The target is 7,8-dihydroneopterin aldolase from Pseudomonadota, an enzyme of bacterial folate synthesis. The site on it combines a helical surface, the neighboring loops and the end of the chain, and it offers a mix of nonpolar, polar and charged side chains.

Target sequence: MKGVVTIKGLEPETVIGCYDWEREIKQRLVIDLAMTTDFSAAAKSDDLPDALDYAAISEHVIAFVEGTNFQLLEALSAAIATEIFQNWPVFQLRIDIDKPGAVKTASSVGVSLTVDRADVL

The binder is a nanobody with three binding loops, CDR1 to CDR3, and it starts from this sequence: ELQLVESGGGLVQAGGSLTVSCAASGFTLSGLTSGWSRQAPGKERELVAAIYGPDIIDYADTVKGRFTISRDNAKNTLYLQMNSLKPEDTAMYYCAIVEITGSGYERYWGQGTQVTVSG

Folding the sequences together gives this model.
Amino acid sequence: MKGVVTIKGLEPETVIGCYDWEREIKQRLVIDLAMTTDFSAAAKSDDLPDALDYAAISEHVIAFVEGTNFQLLEALSAAIATEIFQNWPVFQLRIDIDKPGAVKTASSVGVSLTVDRADVL
Amino acid sequence: ELQLVESGGGLVQAGGSLTVSCAASGFTLSGLTSGWSRQAPGKERELVAAIYGPDIIDYADTVKGRFTISRDNAKNTLYLQMNSLKPEDTAMYYCAIVEITGSGYERYWGQGTQVTVSG
């Protein structure tokens, strides 16, 4: 039984972007995760250890992103995906990263990545 | 210098077994995402087996039950044990790893080792 665990609105601050001024400041990102995993054990047992630990994932992603300084959101999204696949039993991942206020006439711009675990190799 | 060197390929009869290995130098394999891909002539490369991080392992359906991936951290070497080999397993076998740093996502490939299954 496969299902999707979601985390919405993670807000790390990190160095991101190609411009010289972007290399000197931290910008707030908004990150949504949709993680395909096997629900069978948790659905049967109703035991917390059998479920995907979305609190631990949230803390890890925040800490990871805040320690990075990528130029491109595309590269950052691939790195986040690989971090999740390495540490949790996630088979497929959708990552949306928004960069609020990066374009004057838009509320945000961003990237969306959908990736299977096998695609990281 | 970072290097991945595959070895152990060769000619084997259908139904036989073979182990290929990938020795890593310049970095530590322990905890890294690593795997084996193969490419037969005229076909797209396919992932055969992978270890994600310390202990999450996947196999392609076409090799599940016949192939075993393993990593020897002391020798810094990745292995693929291939049993019950079939002619359709004939391919160049490549090892790969992914390394993540605070500013880099890097994928490294070896040069490959040829496995040929006859009969």

Residues are numbered sequentially along each chain, not by an antibody scheme. All structures and outcomes here are computed rather than measured, so read every effect on binding as a prediction. Each mutant is compared with the working design, meaning the best sequence up to that point.

What does asparagine in place of Gly35 do in CDR1? It makes the nanobody far less likely to bind, by the model. Gly35 only grazes Leu121, the target's last residue, and with asparagine there is no reliable bound arrangement to inspect. A side chain may take up room that the leucine needs, so glycine stays.

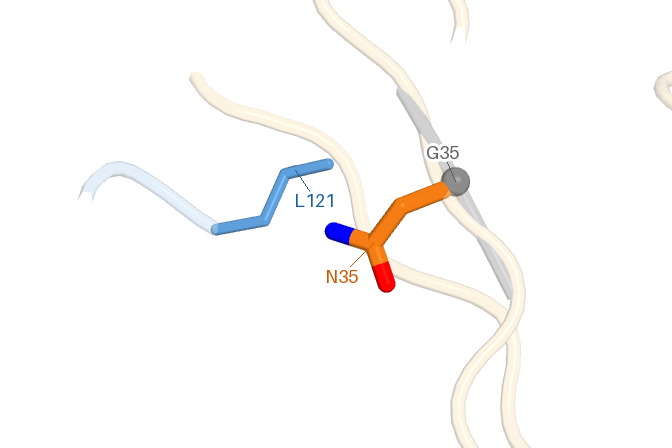
Asparagine in place of Gly35, laid onto the earlier design's pose, with the old residue gray, the new one orange and target Leu121 blue. Dashes in these pictures mark polar contacts in a single prediction; the description keeps to bonds found in a majority of the models.

How does tyrosine in place of Thr33, also in CDR1, fare? The model rates this mutant far less likely to bind. Threonine hydrogen-bonds to target Gln86 and rests against both Gln86 and Leu121, a good use of a small side chain with a hydroxyl and a methyl group. The mutant cannot be placed with confidence, perhaps because its ring is too large, and Thr33 is kept.

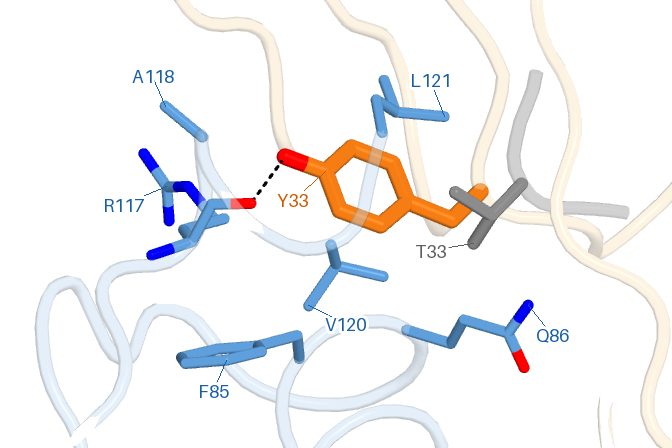
Tyrosine in place of Thr33, with target Phe85, Gln86, Arg117, Ala118, Val120 and Leu121.

What follows from proline in place of Gly102 in CDR3? Binding becomes more likely, by the model, and Pro102 enters the working design. Both residues make a backbone-to-backbone hydrogen bond with target Asn69, while the binder's Tyr52 loses its bond to the backbone of target Ala118. These contacts do not explain the gain, but proline may steady the loop, since it allows far fewer backbone shapes than glycine.

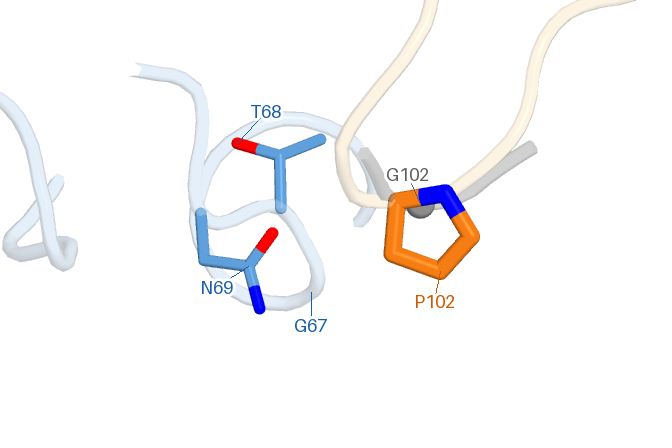
Proline in place of Gly102, with target Gly67, Thr68 and Asn69.

Does asparagine in place of Ser103, the next residue along, change anything? The mutant is about as likely to bind, by the model. Serine brushes target Asn69 and Phe70, whereas asparagine settles against Asn69. The closer contact brings no clear benefit, and serine remains.

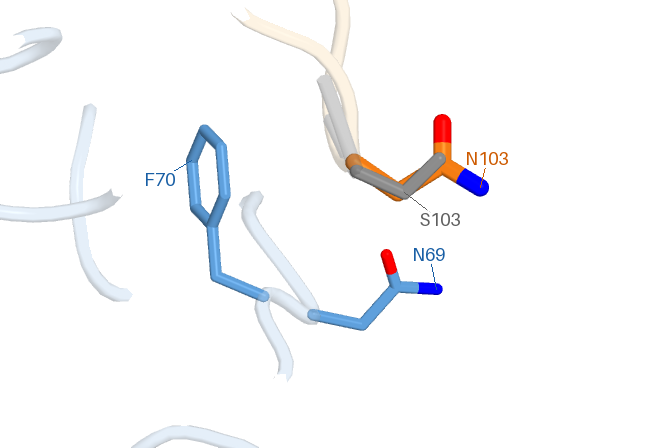
Asparagine in place of Ser103, with target Asn69 and Phe70.

What about threonine in place of Ser103? The predicted chance of binding is essentially unchanged. Threonine keeps the hydroxyl and adds a methyl group, yet it skims target Asn69 and Phe70 just as serine does. The swap is not carried forward.

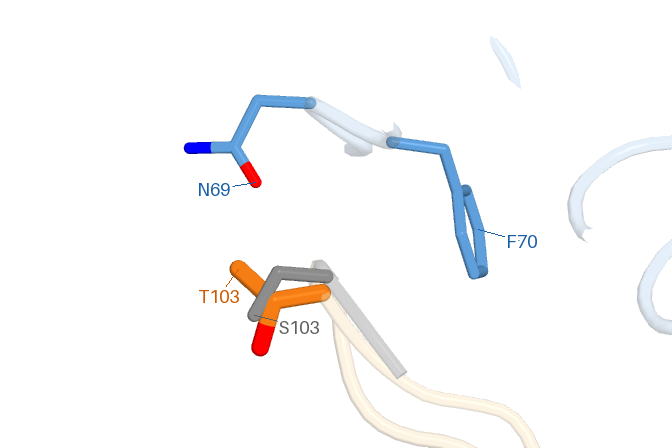
Threonine in place of Ser103, with target Asn69 and Phe70.

How does valine in place of Pro102 compare? The model finds the two about equally likely to bind, so proline stays. The backbone hydrogen bond with target Asn69 survives, although the binder's Ile100 loses contact with target Glu83. Branched valine also restricts the backbone, which fits the idea that this position benefits from being stiffer than glycine.

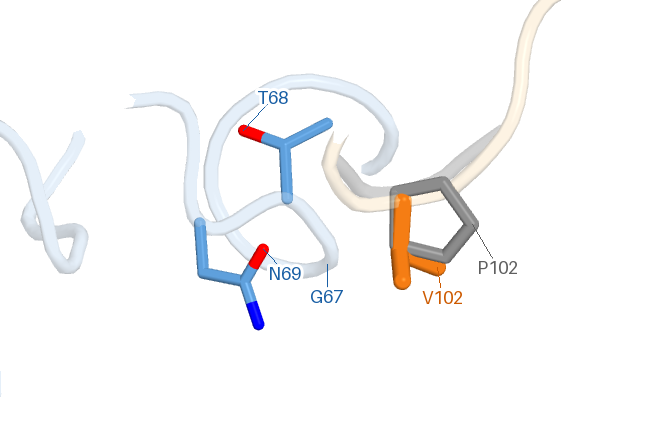
Valine in place of Pro102, with target Gly67, Thr68 and Asn69.

What happens with tyrosine in place of Ser103? This mutant is less likely to bind, by the model, and is set aside. Tyrosine lies against target Asn69, where serine has only a light touch on Asn69 and Phe70. Fitting a bulky ring beside this target loop may cost more than the added contact returns.

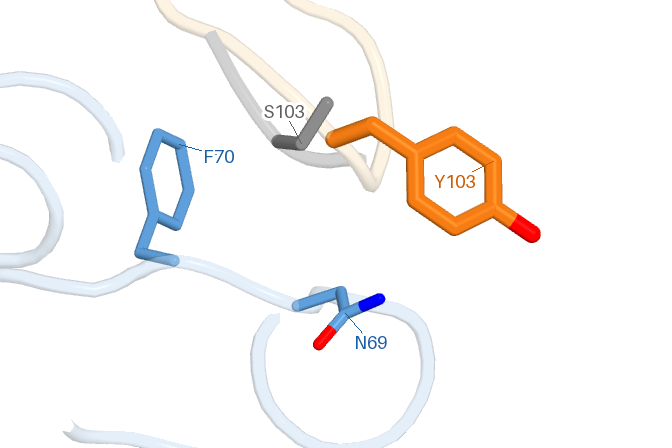
Tyrosine in place of Ser103, with target Asn69 and Phe70.

What is the effect of lysine in place of Glu106 in CDR3? By the model, binding is about as likely as before. Neither side chain holds a lasting contact with the target, which probably explains why even a reversal of charge matters so little. The working design keeps glutamate.

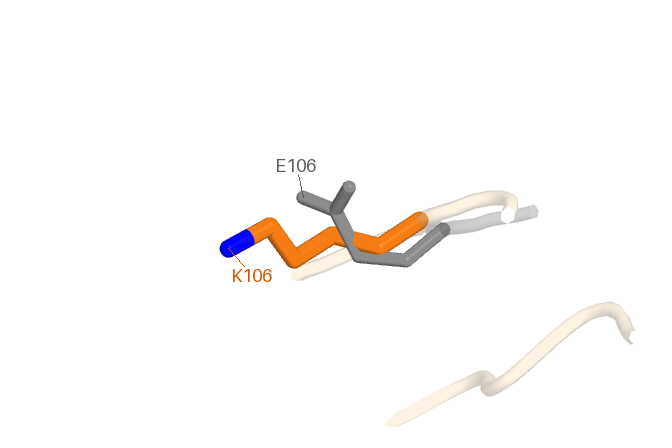
Lysine in place of Glu106, with no target residue near enough to draw.

Where does serine in place of Gly104, in the same loop, leave the nanobody? It is more likely to bind, by the model, and Ser104 is carried forward. Like glycine, serine only grazes target Phe70, but contacts shift nearby. The binder's Tyr105 trades a hydrogen bond to the backbone of target Val120 for one to target Thr82, and the binder's Val98 loses its packing against target Leu121. Serine may therefore act through the shape of the loop, turning Tyr105 toward the helix.

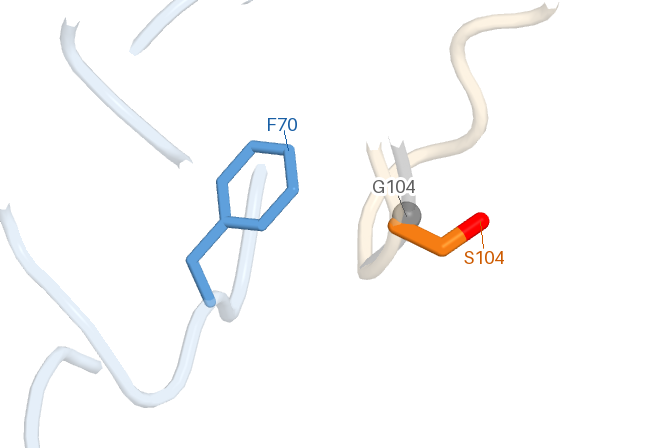
Serine in place of Gly104, with target Phe70.

How does CDR1 take tryptophan in place of Gly35? The model makes binding far less likely, and glycine is retained. Its faint contact with target Leu121 gives way to a complex with no dependable arrangement. Polar asparagine and aromatic tryptophan fare alike here, which suggests that the limit is space.

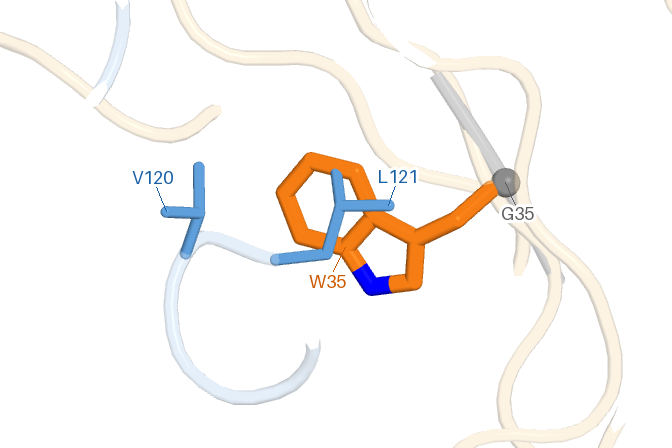
Tryptophan in place of Gly35, laid onto the earlier design's pose, with target Val120 and Leu121.

What comes of tyrosine in place of Ala96, at the base of CDR3? The mutant is far less likely to bind, by the model, so alanine stays. Ala96 just reaches target Leu121, and the tyrosine version finds no convincing position on the target. The ring may crowd that leucine or disturb the nanobody's own packing.

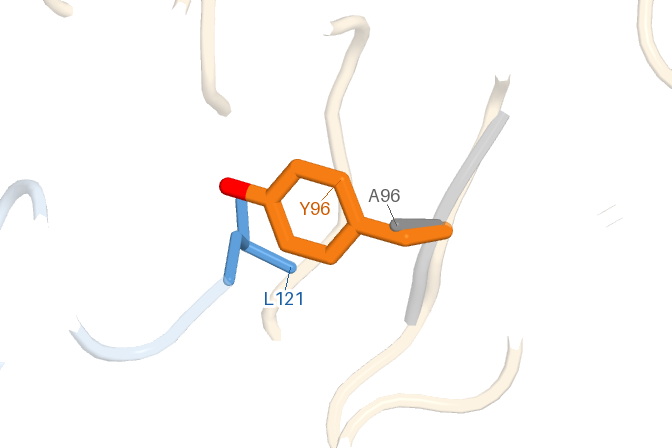
Tyrosine in place of Ala96, laid onto the earlier design's pose, with target Leu121.

How does methionine in place of Ser103 turn out? Binding is predicted to be less likely, and serine is kept. Both residues make only glancing contact with target Asn69 and Phe70, but the binder's Tyr105 gives up its hydrogen bond to target Thr82 and returns to the backbone of target Val120. This reverses the exchange seen with Ser104, so the longer side chain may unsettle a useful loop shape.

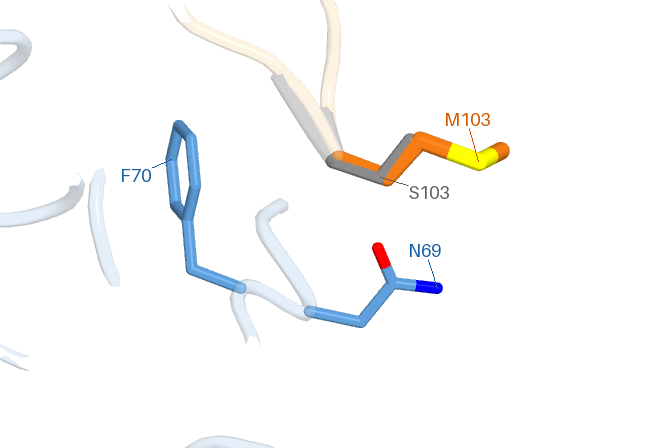
Methionine in place of Ser103, with target Asn69 and Phe70.

Does threonine in place of Ser34 in CDR1 make a difference? The model sees much the same likelihood of binding. Either residue has only marginal contact with target Leu121, and the extra methyl group seems to be tolerated without contributing. Ser34 remains.

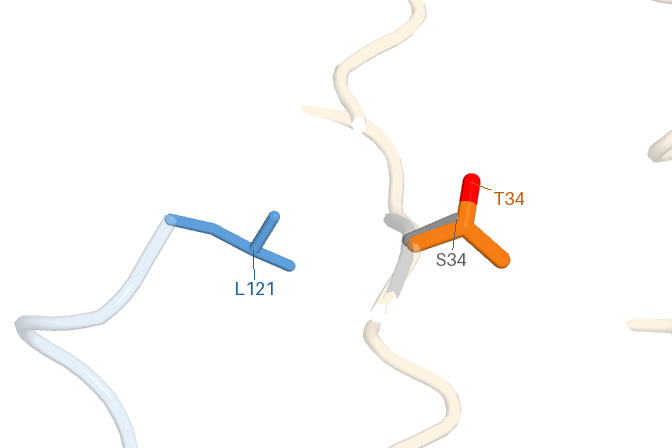
Threonine in place of Ser34, with target Leu121.

What does arginine in place of Ile100 do in CDR3? It leaves the nanobody far less likely to bind, by the model. Isoleucine nestles against target Phe64, Ala79 and Thr82, while arginine instead lies against target Glu83 and forms a salt bridge with it. The binder's Tyr105 also loses its packing against target Ala79 and its hydrogen bond to Thr82. A new charge pair apparently cannot repay the loss of a fitted, largely nonpolar patch, and isoleucine stays.

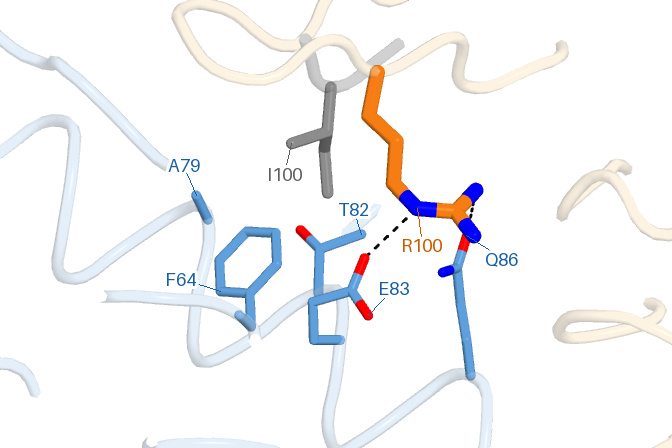
Arginine in place of Ile100, with target Phe64, Ala79, Thr82, Glu83 and Gln86.

What about phenylalanine in place of Ala96? By the model, this mutant is far less likely to bind, and it is dropped. Alanine's slight contact with target Leu121 gives way to no trustworthy complex. Phenylalanine lacks tyrosine's hydroxyl but shares its outcome, which points to the bulk of the ring as the probable cause.

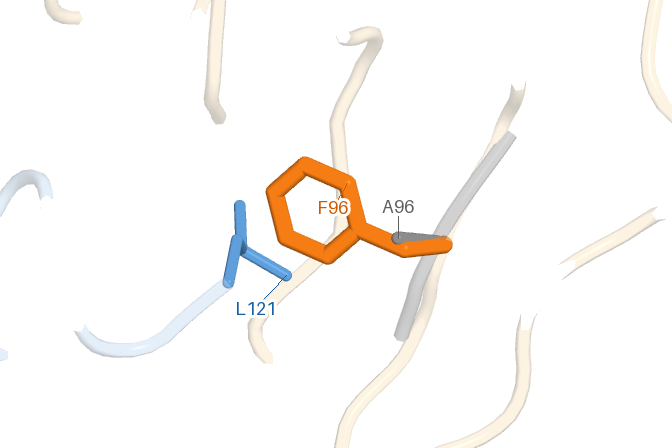
Phenylalanine in place of Ala96, laid onto the earlier design's pose, with target Leu121.

How does glutamine in place of Leu32 in CDR1 fare? The model rates it more likely to bind, and Gln32 joins the working design. Both residues merely brush target Gln86, while the binder's Ile56 regains a contact with target Arg117 that is also present in the starting design. A polar amide may suit this edge of the interface better than leucine, though the local contacts do not settle the reason.

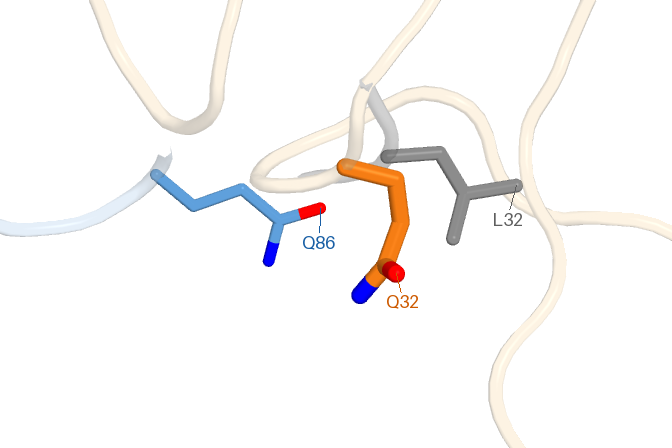
Glutamine in place of Leu32, with target Gln86.

What happens with tyrosine in place of Gln32? Binding becomes less likely, by the model, so glutamine is kept. Tyrosine touches target Gln86 as lightly as glutamine does, but the binder's Thr33 no longer packs against that residue. The ring may shift CDR1 enough to loosen its neighbor's fit.

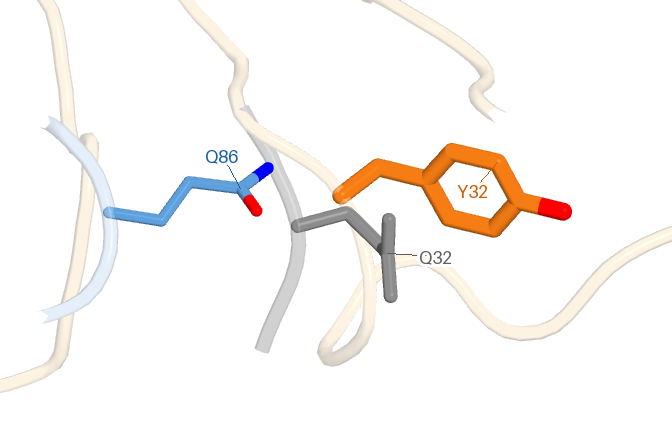
Tyrosine in place of Gln32, with target Gln86.

The best design overall carries glutamine in place of Leu32, proline in place of Gly102 and serine in place of Gly104. By the model, it is far more likely to bind than the starting nanobody, and its interface is predicted with confidence.

Final sequence: ELQLVESGGGLVQAGGSLTVSCAASGFTLSGQTSGWSRQAPGKERELVAAIYGPDIIDYADTVKGRFTISRDNAKNTLYLQMNSLKPEDTAMYYCAIVEITPSSYERYWGQGTQVTVSG

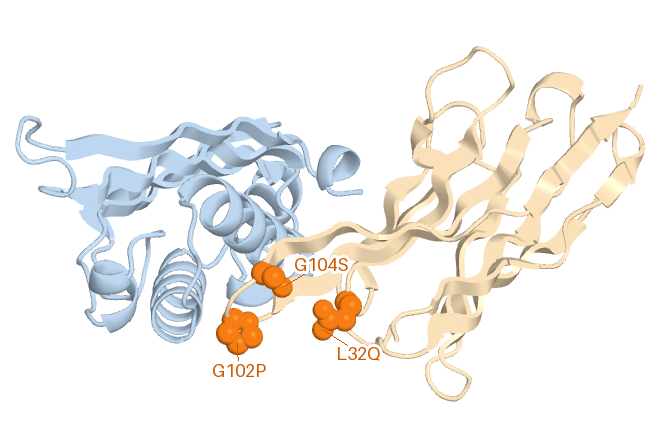
The whole final complex, with the target pale blue, the binder pale orange and the side chains that differ from the start as orange spheres.

Against this target, the predictions favor a binder that covers the helical surface and holds the end of the chain. On the helices, they favor a nonpolar side chain like Ile100 against target Phe64, Ala79 and Thr82. Beside it, the binder's Tyr105 covers target Ala78 and Ala79 and hydrogen-bonds to Thr82. Small, polar Thr33 in CDR1 links the two regions, bonding to target Gln86 while touching Leu121.

At the target's tail, the binder's nonpolar Leu47 meets Ala118 and Leu121, its Val98 meets Val120, and its Arg107 lies against Leu121. Target Arg117 receives a salt bridge from the binder's Asp58, a hydrogen bond to its backbone from Tyr52 and packing from Ile56. None of these binder positions is swapped here, so their roles rest on the modeled contacts alone.

Around those contacts, the predictions favor glutamine at binder position 32, proline or valine at 102, a small polar residue at 103 and serine at 104, and they tolerate threonine at 34 and either charge at 106. They argue against enlarging Gly35, putting aromatic rings at 33 or 96, replacing Gln32 with tyrosine, adding large side chains at 103, or trading the nonpolar fit of Ile100 for a salt bridge.